The starting design is a 63-residue helical minibinder that lays its first and third helices against a helix of the target, a cyclic-phosphate processing receiver domain-containing protein from Mycobacteriales. Every structure and binding outcome here is computed, and none has been measured.

Target sequence: MKLFVDDERPAPPGWTLVKTAAAALAVMNGIRLSGTVLDTLSLDHDLGTSIATYEDETTRPIMMWMCEHDWWPHQLYVHTANPWGQDWLVGMARRYAPAGTLRGYGSNFWGTCTVDDIERHSA

Starting design: MSKREAAKELLELFEQGPAEEFERVFKAFRKKYPDMFSEEELKYLEELAEVLEEQRKEEEANQ

Predicted starting complex, target first:
Amino acid sequence: MKLFVDDERPAPPGWTLVKTAAAALAVMNGIRLSGTVLDTLSLDHDLGTSIATYEDETTRPIMMWMCEHDWWPHQLYVHTANPWGQDWLVGMARRYAPAGTLRGYGSNFWGTCTVDDIERHSA
Amino acid sequence: MSKREAAKELLELFEQGPAEEFERVFKAFRKKYPDMFSEEELKYLEELAEVLEEQRKEEEANQ
Repeated sequence: MKLFVDDERPAPPGWTLVKTAAAALAVMNGIRLSGTVLDTLSLDHDLGTSIATYEDETTRPIMMWMCEHDWWPHQLYVHTANPWGQDWLVGMARRYAPAGTLRGYGSNFWGTCTVDDIERHSA
Repeated sequence: MSKREAAKELLELFEQGPAEEFERVFKAFRKKYPDMFSEEELKYLEELAEVLEEQRKEEEANQ
């Protein structure tokens, strides 16, 4: 599975789209329970305001969960235009993820990192 | 049936199966294996059902 976490942008073809941290964690926990591997994860930082809590939501809980469980996708991307969110997500991945897990980051990262680039880099 | 096998089946249905089949199979697993999943694990699986329902509503809106 290739998982794209974003509340506004469409996922690339063949990717699974989720719009909240709760939904992303549910998918990731399902993969972990099944004993399979998350091939690729791409994180926006800002996910808008929760209707339930009226609080601004981010993907930071997803990153914290990966660090806490030492459970990582084969490939991690960060696709956010928020420079502070990008620095935080990239910093956490550089510090705690296995070497080679973080593959790239930027504001429109998935748009500048094609399927061919991903495959070439993984080979 | 193991927890791992059940989770794998539900995840495959989440990706590829119709939302109705995911819900039917999830309900069947909860009835047949009431202690298989923890409360936390059930919350995650219920969230997957909500994601499928939201996707269905979006498809209807876009027609």

On binder helix 1, Arg4 and Ala7 sit near the target's Ser34, while Leu11, Phe14 and Glu15 meet its Ile31, Val27 and Met1, respectively. On binder helix 3, Glu41, Tyr44, Glu47, Leu48 and Val51 follow the largely nonpolar target helix from Leu33 back to Ala22. Farther along, binder Glu58 forms a salt bridge with target Lys19.

The first mutant is E41M, and its predicted strength of binding shrinks sharply. Binder Glu41 rests against target Leu33, so a nonpolar methionine might seem a natural partner, yet the mutant has no reliable placement on the target. The original contact does not explain why.

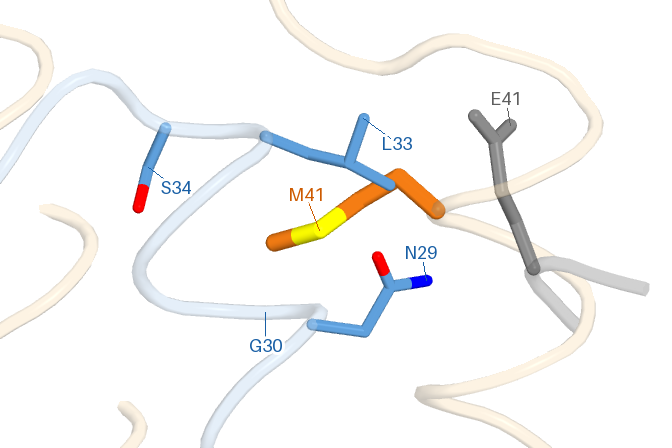
E41M beside target Leu33 and Ser34, with the old side chain in gray, the new one in orange and target residues in blue. In every panel, a dashed line is a polar contact in that particular model; only those that persist from model to model count as bonds in the text.

The modelled grip of the mutant with D35H and L48M loosens. Binder position 35 lies in a loop and makes no lasting contact as either residue. Binder Met48 keeps target Val27 but trades Ala26 for Gly30, while helix 1 lets go of target Ile31, Val27 and Met1. Those losses may outweigh the contacts gained elsewhere, though neither replacement can be blamed alone.

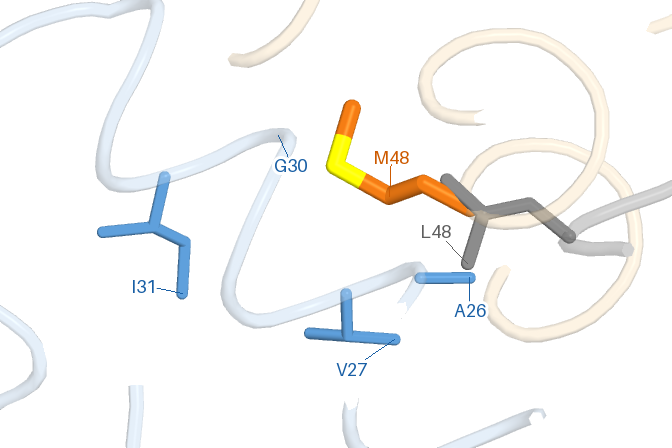
L48M with target Ala26, Val27, Gly30 and Ile31.

The predicted affinity conferred by E47W and Q55M trails far behind that of the running best, still the starting design. Binder Glu47 lay on target Ala22 and Ala26, and binder Gln55 grazed target Leu17. The mutant finds no convincing fit, perhaps because tryptophan is too bulky where the helices meet.

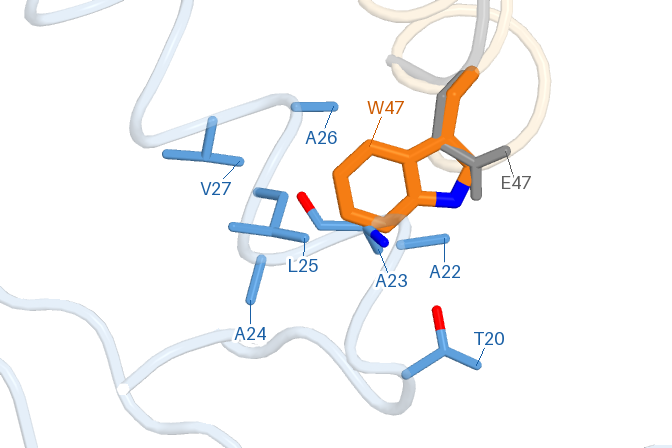
E47W overlaid on the earlier pose, near target Ala22, Ala23 and Ala26.

When R4I is introduced into the running best, computed binding is greatly weakened. Binder Arg4 lay against Ser34 and Gly35, where the target helix ends, and with isoleucine the docking becomes uncertain. A short, branched, nonpolar side chain may be a poor match for the backbone carbonyls typically exposed at a helix's end.

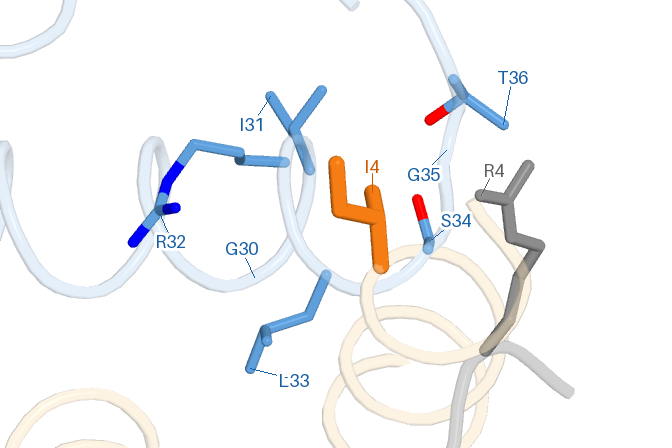
R4I overlaid on the earlier pose, near target Leu33, Ser34 and Gly35.

The binder bearing F14V and E41K is predicted to underperform the running best by a wide margin. One replacement shrinks the side chain covering target Val27, and the other reverses the charge beside target Leu33. No dependable complex emerges, and either could be responsible.

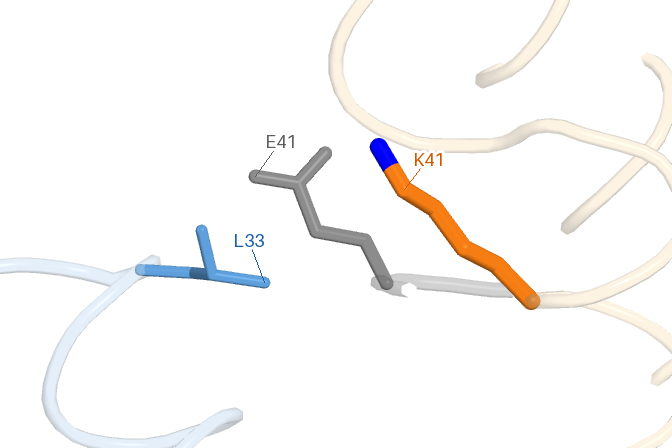
E41K overlaid on the earlier pose, beside target Leu33.

For the R4Q mutant, the expected strength of binding persists at about the same level. Glutamine lies against target Ser34 and Gly35 as arginine did, although binder Tyr44 slips off target Leu25. Position 4 apparently can do without a positive charge if it stays long and polar. The starting design remains the running best.

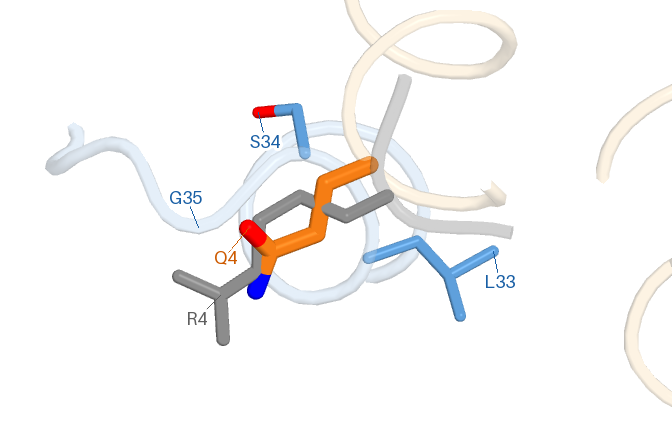
R4Q with target Leu33, Ser34 and Gly35.

The predicted grip of the mutant with R4Y and V51W loosens drastically. Large rings replace a flexible arginine by target Ser34 and a compact valine on target Ala23, and the binder no longer settles into a clear position. Crowding at either site is a plausible cause.

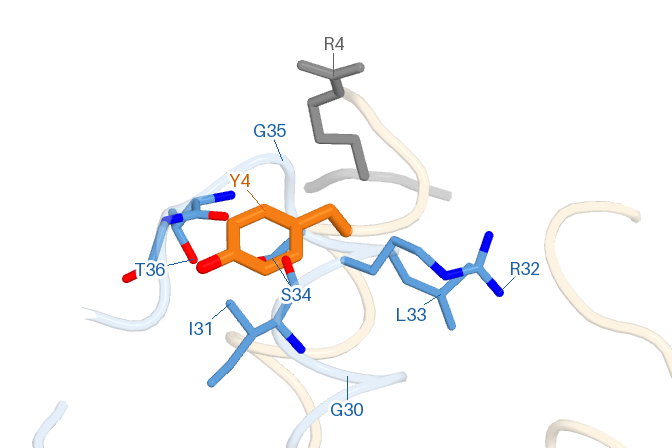
R4Y overlaid on the earlier pose, along target Gly30 through Val37.

The computed affinity conferred by R4Q and L48M exceeds that of the running best. Binder Gln4 adds a hydrogen bond to the backbone of target Ser34, and binder Met48 covers target Ala26 and Val27 as leucine did. Binder Gln55 also gains a hydrogen bond to the backbone of target Leu17.

Since R4Q alone changed little, the flexible methionine appears to help in its company, perhaps by letting helix 3 seat better. L48M fared worse alongside D35H, so the benefit seems to depend on context. Both R4Q and L48M are carried forward.

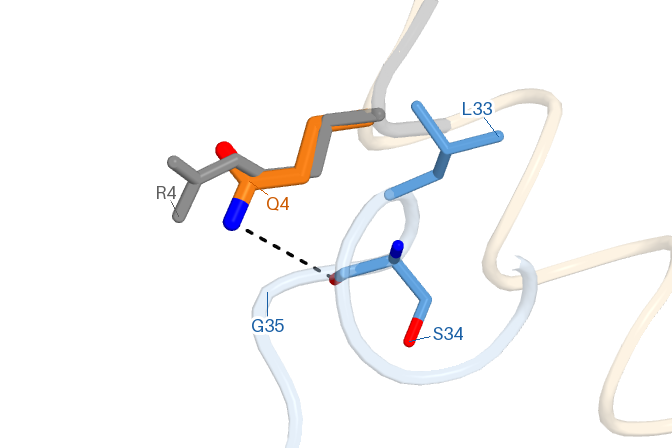
R4Q next to target Leu33, Ser34 and Gly35.

When K3R and F14L enter this new running best, predicted binding is weakened. Binder position 3 only brushes target Leu33 either way. Binder Phe14 covered target Thr16 and Val27, whereas leucine holds neither, and binder Leu11 leaves target Ile31. The smaller side chain probably lacks the reach of the ring.

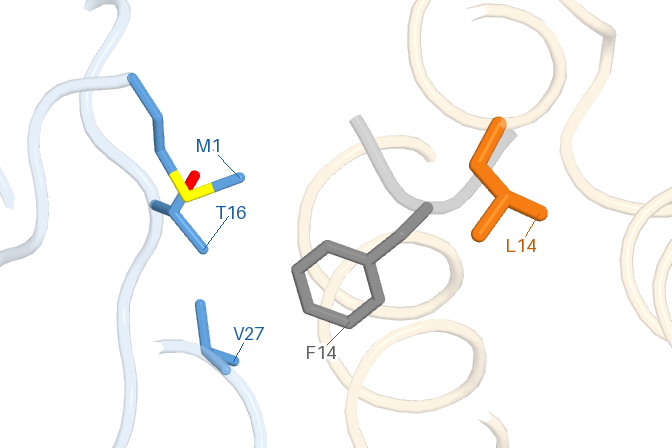
F14L with target Met1, Thr16 and Val27.

The binder bearing E53R is expected to fall far short of the running best. Neither side chain at this helix 3 position keeps hold of the target, yet the binder shifts. Its helix 3 gains contacts while its Leu11 and Phe14 lose target Ile31 and Val27. The charge reversal presumably acts indirectly, in a way the contacts do not reveal.

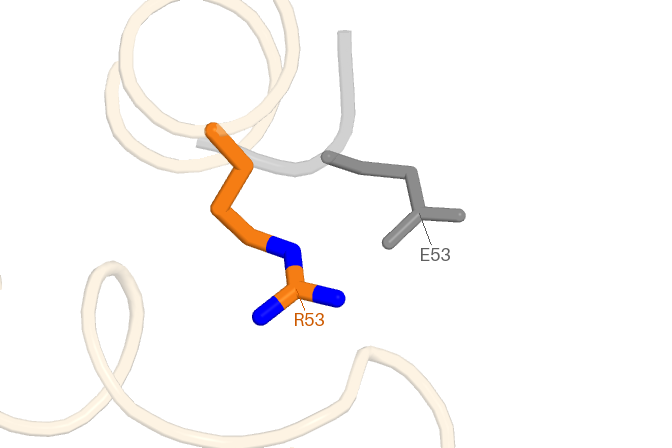
E53R, with the old binder overlaid on the new pose.

For the Y44D mutant, the modelled strength of binding shrinks. Binder Tyr44 leaned on target Ala26 and Asn29, and aspartate keeps the first while hydrogen bonding to the second. That looks reasonable locally, but the binder's Gln4 loses its hydrogen bond, and its Phe14 and Glu15 part from target Val27 and Met1. The cost may therefore lie in helix 1.

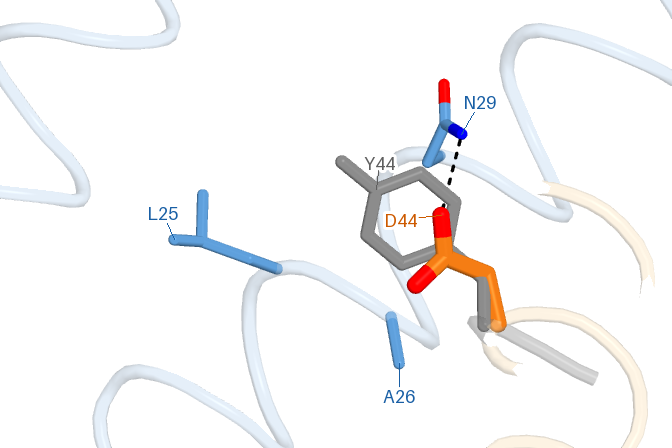
Y44D with target Leu25, Ala26 and Asn29.

The computed grip of the mutant with A7S and E41N loosens severely. Both original binder residues touched target Leu33, with the alanine also meeting Ser34, and the mutant cannot be placed with confidence. A hydroxyl may be unwelcome beside that leucine, or giving up the glutamate may be enough.

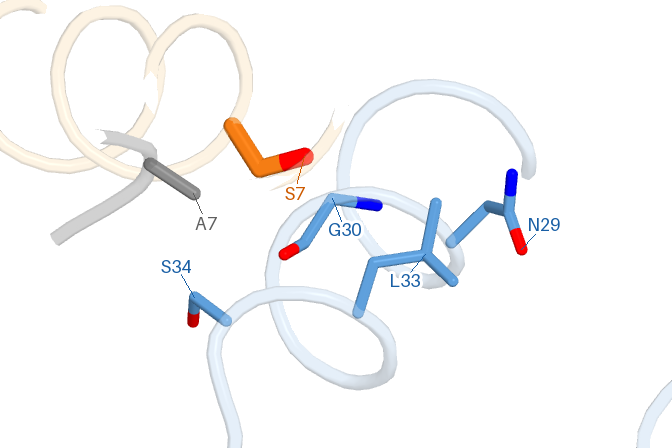
A7S with target Asn29, Gly30, Leu33 and Ser34.

The predicted affinity conferred by Q4M and E15H trails that of the running best by a long way. Binder Met4 still touches target Ser34 and Gly35, but its side chain cannot donate glutamine's hydrogen bond. Binder His15 drops the contact with target Met1, and the binder's Leu11 and Phe14 lose contacts too, suggesting that helix 1 is poorly seated.

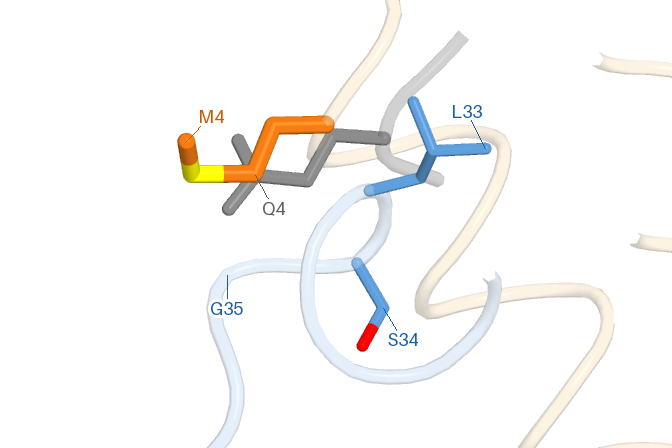
Q4M with target Leu33, Ser34 and Gly35.

When E47I is introduced into the running best, modelled binding is improved. Binder Ile47 touches the same target residues as the glutamate it replaces, Ala23 and Ala26. Their methyl groups offer nothing to a carboxylate, so the gain likely comes from covering them with a nonpolar side chain that sheds water more readily. E47I is kept.

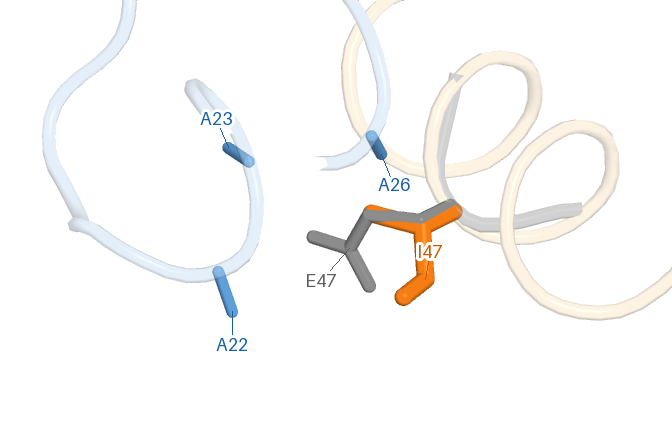
E47I with target Ala22, Ala23 and Ala26.

The binder bearing A7L and Y44D is predicted to outperform the running best. Binder Leu7 brings a larger nonpolar surface than alanine to target Leu33 and Ser34, and binder Leu11 now reaches target Gly30. Binder Asp44 again touches target Ala26 and hydrogen bonds to Asn29, this time with helix 1 still holding target Val27.

Y44D alone was a setback, so it is tempting to credit the leucine. However, A7L has not been tried alone, and E47I has joined the background since then. Both replacements are carried forward.

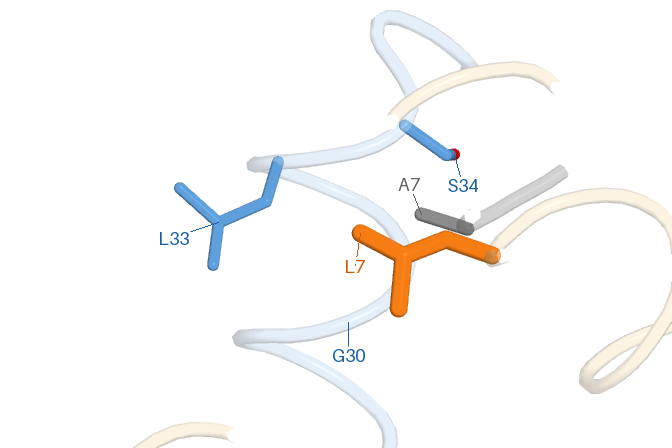
A7L with target Gly30, Leu33 and Ser34.

For the mutant with F14Y and E41K, the expected strength of binding shrinks steeply. Tyrosine adds a hydroxyl to the ring that covered target Thr16 and Val27, lysine replaces the glutamate by target Leu33, and no trustworthy pose results. Earlier mutants lacking binder Glu41 did the same, so this says little about tyrosine.

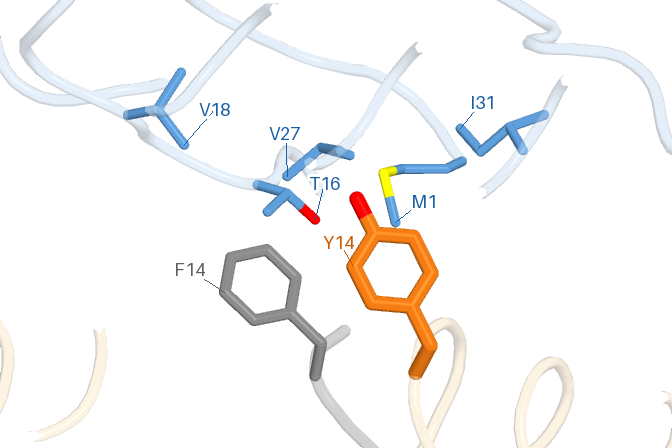
F14Y overlaid on the earlier pose, near target Thr16, Val18 and Val27.

The predicted grip of the mutant with Q4R and E15Q neither tightens nor loosens appreciably. Binder position 4 stays on target Ser34, and binder position 15 stays on target Met1. Length and polarity seem to matter more than charge at these sites. Neither replacement is kept.

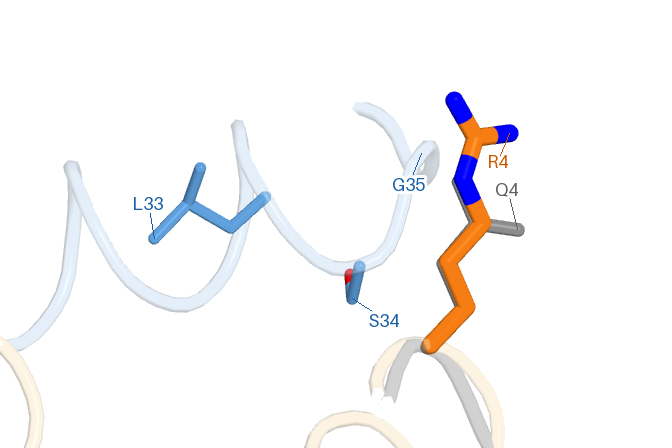
Q4R with target Leu33, Ser34 and Gly35.

The computed affinity conferred by F14L and E58Y falls far below that of the running best. Binder Leu14 again fails to hold target Thr16 and Val27, and the uncharged Tyr58 gives up the salt bridge to target Lys19. The binder shifts, pulling its Leu11 off target Gly30 and Ile31, possibly because both helices have lost an anchor.

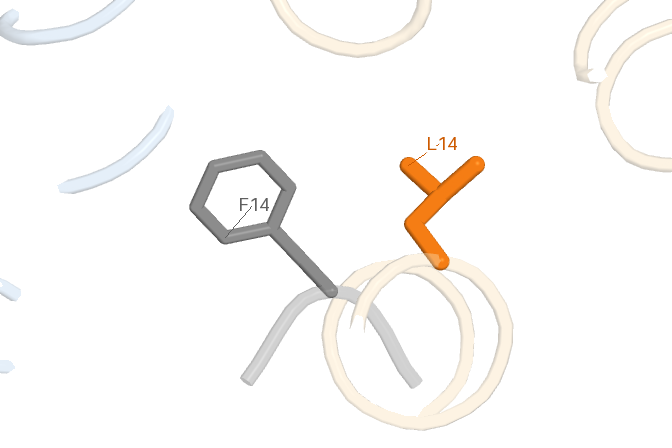
F14L, with the old binder overlaid on the new pose.

When E15H and E41K are introduced into the running best, predicted binding is greatly weakened. The binder's glutamates had rested on target Met1 and Leu33, and without them its position is unresolved. Each replacement has appeared in another poorly performing mutant, so their effects cannot be separated.

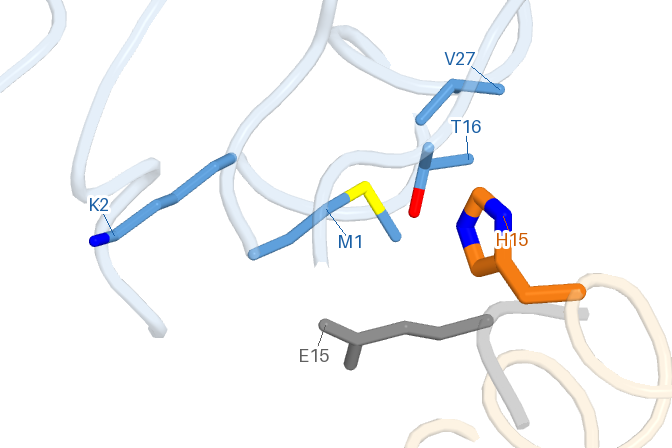
E15H overlaid on the earlier pose, near target Met1, Lys2, Thr16 and Val27.

The best design overall carries R4Q, A7L, Y44D, E47I and L48M. It is predicted to bind far better than the starting design, with a confidently modelled interface.

Final design: MSKQEALKELLELFEQGPAEEFERVFKAFRKKYPDMFSEEELKDLEIMAEVLEEQRKEEEANQ

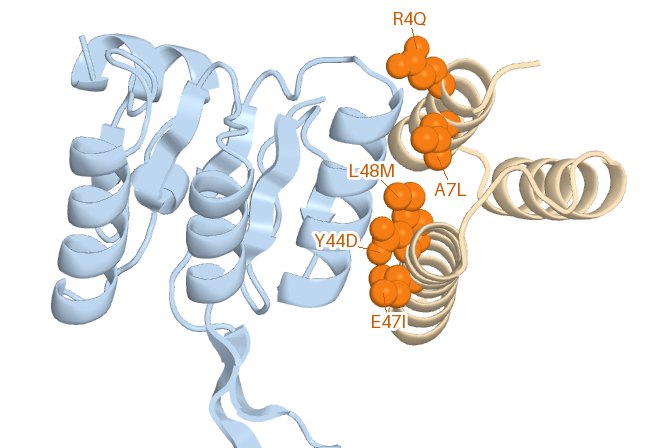
The final complex, with the target in pale blue, the binder in pale orange and side chains that differ from the start as orange spheres.

Against this target, the predictions favor medium-sized nonpolar side chains along its exposed helix: binder Ile47 and Met48 over target Ala23, Ala26 and Val27, and binder Leu7 and Leu11 over target Gly30, Ile31 and Leu33. They also favor keeping the ring of binder Phe14 across target Thr16 and Val27. Both binder helices should stay seated, since extra contacts on helix 3 repeatedly fail to make up for losses on helix 1.

Around that core, the predictions prefer long polar side chains, with glutamine or arginine at binder position 4 and glutamate or glutamine at 15. The best design also pairs binder Gln55 with the backbone of target Leu17 and binder Glu58 with target Lys19. Binder Asp44 hydrogen bonds to target Asn29, but is favored only in the design that also has Leu7 and Ile47.

The clearest thing to avoid is replacing binder Glu41, as every mutant that does so loses its predicted fit. The predictions also argue against isoleucine at binder position 4 and arginine at 53. With less certainty, because these came in pairs, they disfavor smaller side chains at 14, histidine at 15 and tryptophan at 47 or 51.